# A minibinder against a response regulator receiver protein

The target is a response regulator receiver protein from Methanofollis.

Target sequence: MGHNVLVVDDDRVTLEMMDLILHRIGYEPLIPQSIPEALEIARKRRPDLILLDVQMAPVDGWGFLDALLEGRAGADIPVMLFTARHLLPEEYARYGRRVVGVLEKPISPLELKEALDGYFSEGSG

Starting binder: MSEEEEEDVEMMEEVFEKALERLKRRIRRLARKGGDPPDLRRYYRRYARRMYRQFRRVLERALRRRQ

All structures and binding outcomes described here are computed predictions, and none comes from an experiment.

## The target's S108–L110 patch and the periphery

The first candidate carries D8T. In the starting design, which is the initial baseline, D8 on binder helix 1 hydrogen-bonds to target S108 and the backbone of L110, and also rests against L110. With D8T, the binder is expected to bind about as tightly, and the baseline stays. Threonine only grazes the patch, while binder R61 gains a hydrogen bond to the backbone of target P106, which may offset the loss.

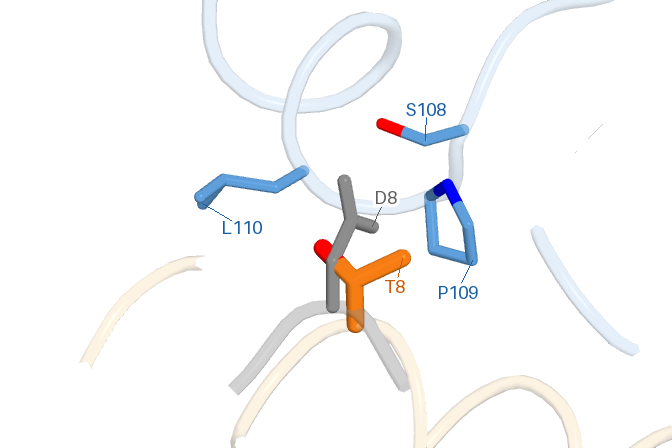
D8T beside target S108, P109 and L110, with the old side chain in gray, the new one in orange and target residues in blue. Here and below, any dashes link polar atoms that lie close in one sampled model; a bond that most other predictions lack is treated as absent in the text.

The next candidate combines E4D and M12P in helix 1 with R46G in helix 2. The original residues touch target L110, P109 and V13, respectively. For this variant, predicted binding deteriorates, and the substitutions are dropped. No reliable bound arrangement emerges. Proline and glycine both tend to destabilize helices, a plausible cause, although the three effects cannot be separated.

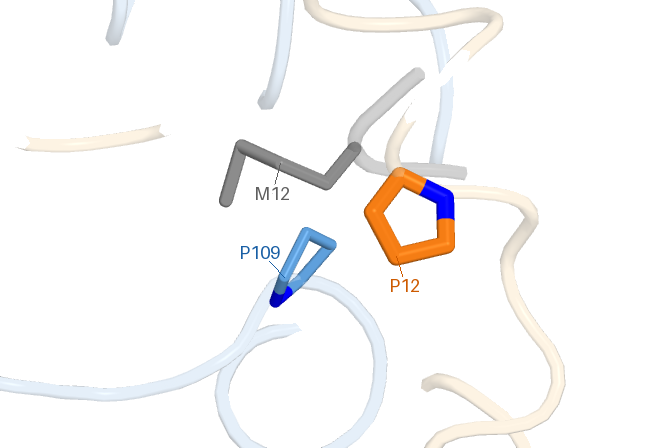
M12P near target P109, with the variant superimposed on the earlier design's pose.

R66F replaces an arginine near the end of helix 2 that has no lasting contact with the target. The variant is predicted to bind more strongly and becomes the baseline. The phenylalanine makes no lasting contact either. Elsewhere, binder Q54 meets target V13, binder R61 meets target P106 and I107, and binder Y43 loses its hydrogen bond to target E16. Any benefit therefore seems indirect.

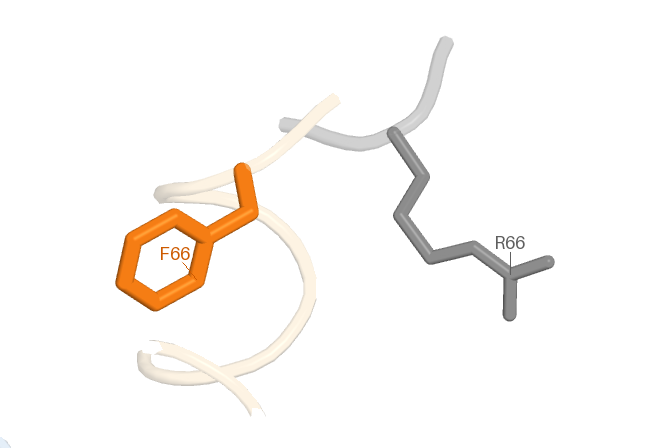
R66F, with the old binder superimposed on the new pose and no target residue near enough to draw.

E21A removes a helix 1 glutamate that also lacks a steady partner on the target. Its predicted effect on binding is unfavorable, so the glutamate stays. Alanine finds no partner, but the binder shifts, giving up the Q54 and R61 contacts just gained and forming others with target V13 and I107. Local contacts do not explain the result.

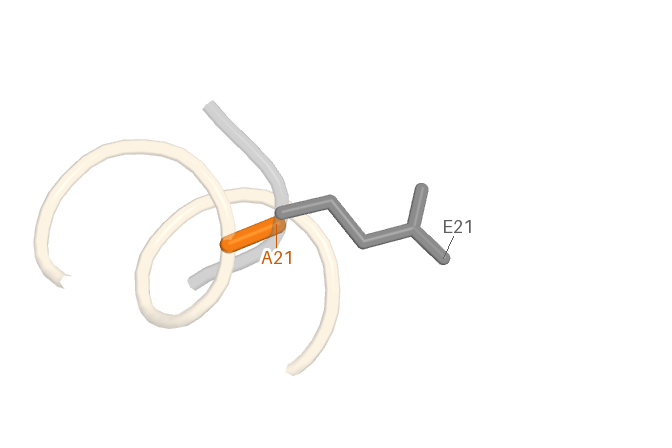
E21A, with no target residue close enough to show.

D8N puts a neutral amide in place of the carboxylate that bonds to target S108 and L110. The prediction is a worse binder, and D8 is retained. Asparagine keeps both hydrogen bonds, although, among other changes, binder R65 loses its salt bridge to target E111. Charge may help here, where a target helix begins, but the tolerance of threonine earlier suggests that it is not always essential.

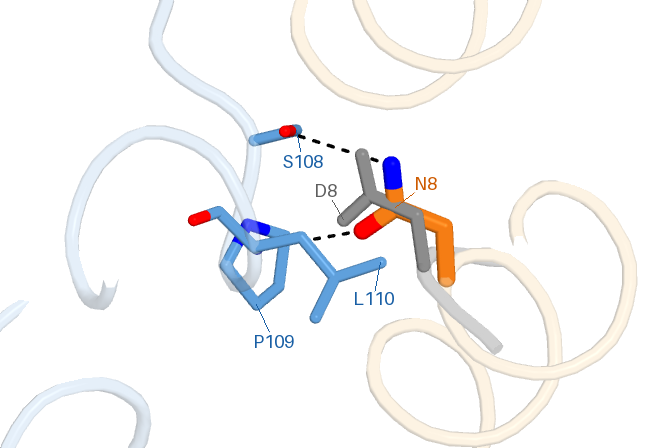
D8N beside target S108, P109 and L110.

## The target's acidic pair, E16 and D19

R22S shortens a helix 1 residue that forms salt bridges with target E16 and D19 and lies against L20. With R22S, the binder is expected to bind less tightly, and the baseline holds. The variant cannot be placed on the target with confidence. Serine probably lacks both the reach and the charge to engage the two acids.

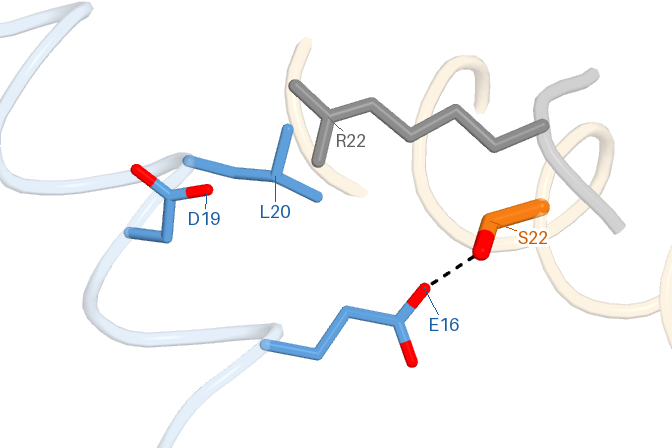
R22S with target E16, D19 and L20.

One helical turn along, R26K exchanges the arginine paired with target E16 for lysine. For this variant, modelled binding deteriorates, and the arginine is kept. Lysine holds no steady contact, and the binder settles in a shifted position. Positive charge alone appears insufficient, perhaps because the bridge needs arginine's longer reach and broad guanidinium group.

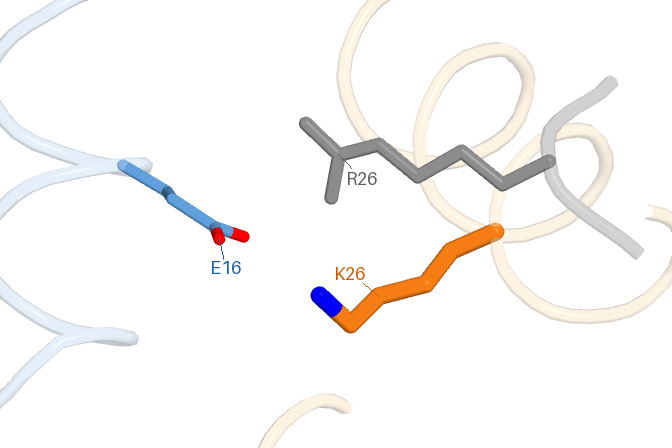
R26K with target E16.

R22N places an amide at the binder position that spans target E16, D19 and L20. The variant is predicted to bind less strongly and is set aside. Asparagine merely brushes L20, both salt bridges disappear, and the binder shifts. Together with the serine result, this suggests that the acidic pair calls for a long, positively charged partner.

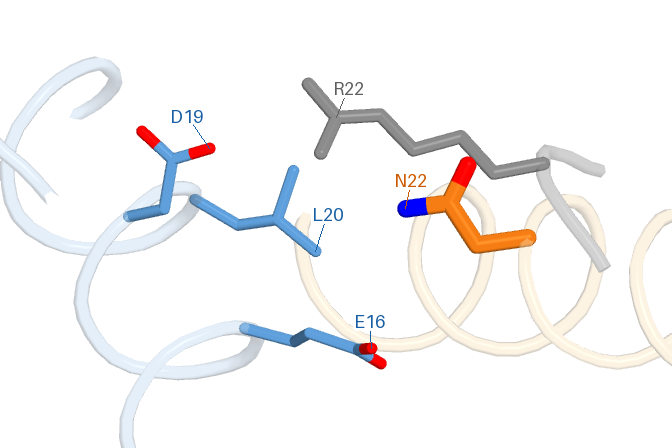
R22N with target E16, D19 and L20.

## Both helices around the target's P106–E111 segment

R61N alters a helix 2 arginine that lies along target P106, I107 and E111 and forms a salt bridge with E111. The computed effect on binding is unfavorable, leaving the baseline unchanged. Asparagine offers only a hydrogen bond to E111, and binder R65 loses a salt bridge to target E114. Losing packing and charge pairing together is the likely cost.

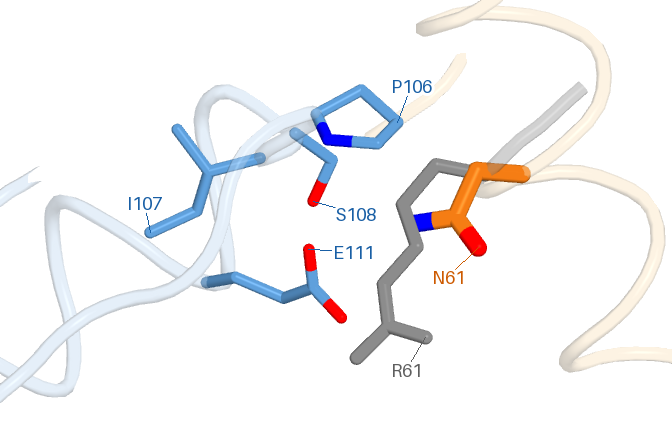
R61N beside target P106, I107, S108 and E111.

A62I enlarges the neighboring binder residue, an alanine that scarcely reaches target S108. The prediction is a far better binder, and A62I joins R66F in the baseline. Isoleucine sits against S108, and its larger nonpolar side chain probably fills space that alanine leaves open. This appears to outweigh two lost contacts, binder R61 with target I107 and binder R65 with target E114.

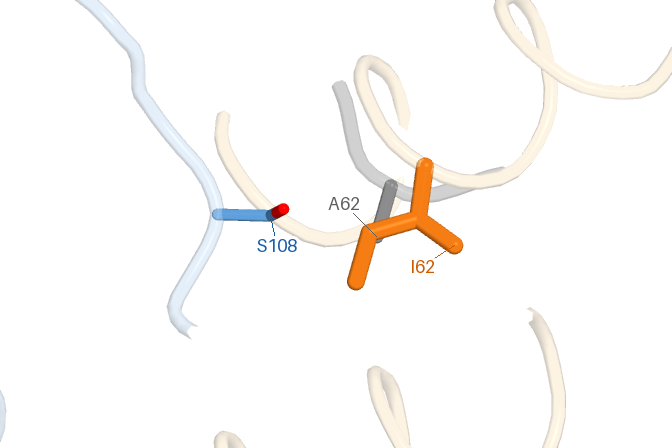
A62I beside target S108.

D8N is now tried on this baseline, where the aspartate still bonds to target S108 and the L110 backbone. With D8N, the binder is expected to bind much less tightly, and the substitution is discarded. Asparagine makes the same contacts, so these do not explain the drop. One possibility is that a carboxylate accepts stronger hydrogen bonds at the start of the target helix.

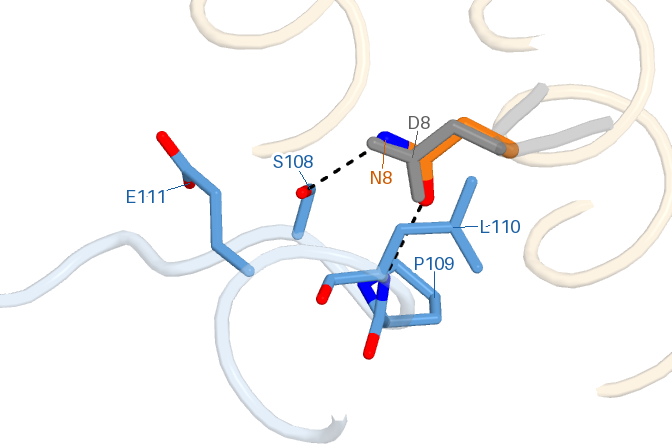
D8N with target S108, P109, L110 and E111.

D8R reverses the charge of the same aspartate facing target S108 and L110. For this variant, predicted binding deteriorates sharply, and D8 stays. No dependable pose is found. Arginine is probably too bulky for the site, and it cannot replace aspartate as a hydrogen-bond acceptor.

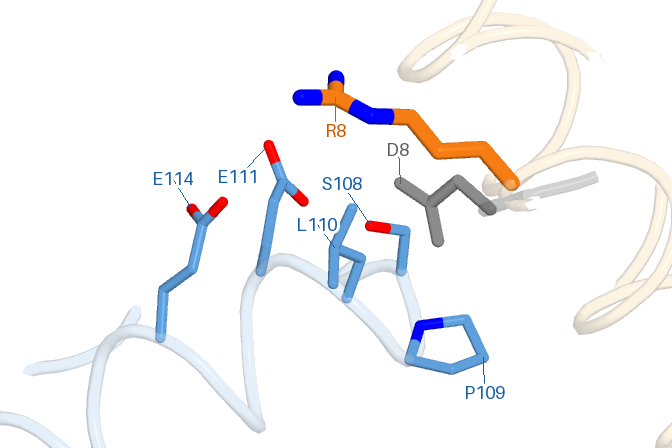
D8R with target S108, P109, L110, E111 and E114.

Another candidate combines D8V, M12V and R22M. In the baseline, D8 bonds to target S108 and L110, M12 touches target I21 and P109, and R22 bridges target E16 and D19. The variant is predicted to bind far less strongly and is not kept. Its position on the target is uncertain. Removing two sets of polar interactions while shortening a packing residue could account for this, but no single substitution can be blamed.

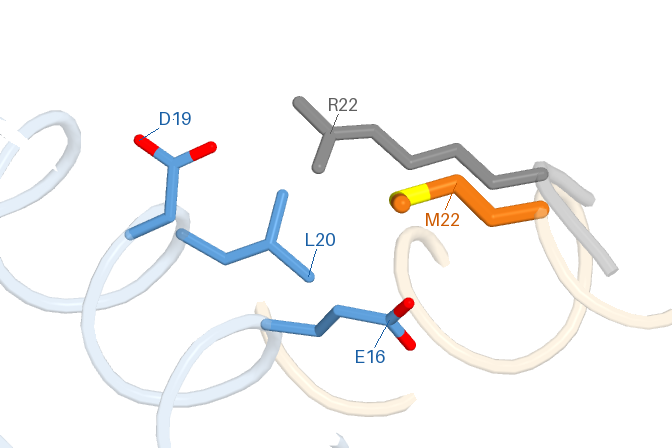
R22M with target E16, D19 and L20.

## The target's M17–I21 surface and its surroundings

E7L in helix 1 comes together with Y47T and Q54F in helix 2. E7 has no steady contact, Y47 touches target R12 and V13 and hydrogen-bonds to E16, and Q54 hydrogen-bonds to target D11 and T14 and touches V13. The predicted effect on binding is favorable, and all three enter the baseline.

L7 now leans on target L110, T47 only skims target V13, and F54 nestles against target T14, M17 and I21. Added nonpolar packing plausibly outweighs the lost hydrogen bonds, though the credit belongs to the group.

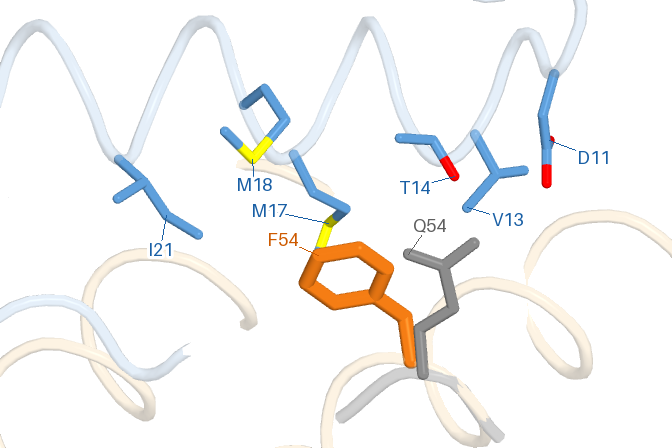
Q54F among target D11, V13, T14, M17, M18 and I21.

The next candidate carries M12D, K18Y and R65K. M12 contacts target I21 and P109, K18 in helix 1 lies against target L20, and R65 in helix 2 pairs with target E111. The prediction is a far worse binder, so the baseline stands. No trustworthy complex emerges. Placing aspartate's charge against nonpolar residues is a likely penalty, but the other two substitutions may contribute.

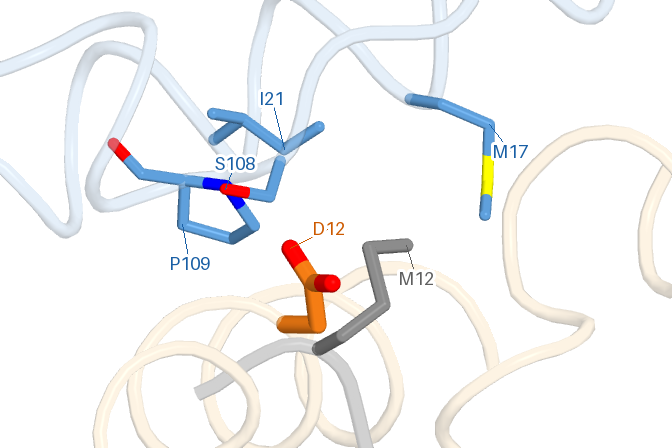
M12D near target M17, I21, S108 and P109, with the variant superimposed on the earlier design's pose.

R61H replaces an arginine that, in this baseline, rests against target E111 and forms a salt bridge with it. With R61H, the binder is expected to bind about as tightly, and R61 remains. Histidine hydrogen-bonds to E111 and touches target P106, I107 and E111, while binder R57 loses contact with P106. The ring's packing, which asparagine lacked, may compensate for the missing salt bridge.

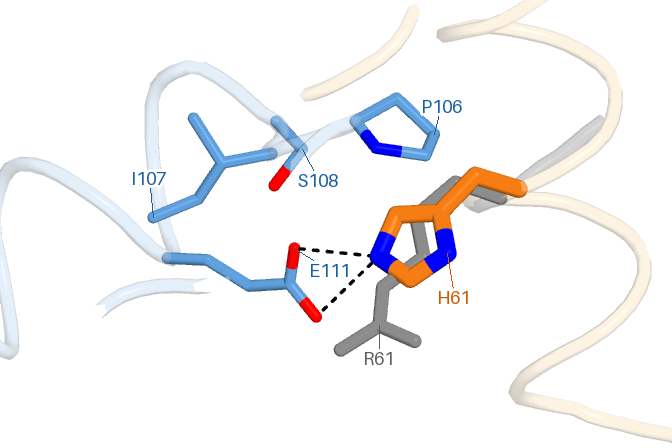
R61H beside target P106, I107, S108 and E111.

## The whole interface

The best design overall carries E7L, Y47T, Q54F, A62I and R66F. It is predicted to bind far better than the starting binder, with a confidently modelled interface.

Final binder: MSEEEELDVEMMEEVFEKALERLKRRIRRLARKGGDPPDLRRYYRRTARRMYRFFRRVLERILRRFQ

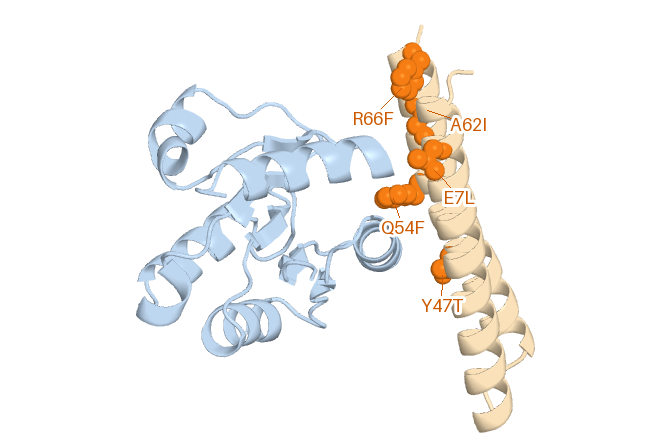
The final complex, with the target in pale blue, the binder in pale orange and the side chains that differ from the start as orange spheres.

The predictions favor a nonpolar center, with binder M11, M12, V15, M51 and F54 covering target M17, L20, I21, P109 and L110. Isoleucine at binder position 62, against target S108, gives the clearest gain from a single substitution. L7, T47 and F54 are supported only as a set, and F66 helps without a steady contact.

Around that center, the predictions favor specific polar partners. Binder position 8 is best kept as aspartate for target S108 and L110, although threonine is tolerated in the starting design. Arginines at 22 and 26 suit target E16 and D19, and position 61 accepts arginine or histidine opposite target E111. Binder E14, R50 and R65 add salt bridges to target R24, D11 and E111, respectively.

The predictions disfavor asparagine or arginine at binder position 8, alanine at 21, short polar residues at 22, lysine at 26 and asparagine at 61. Methionine is the safer choice at 12, since every candidate replacing it fares worse, though always alongside other substitutions.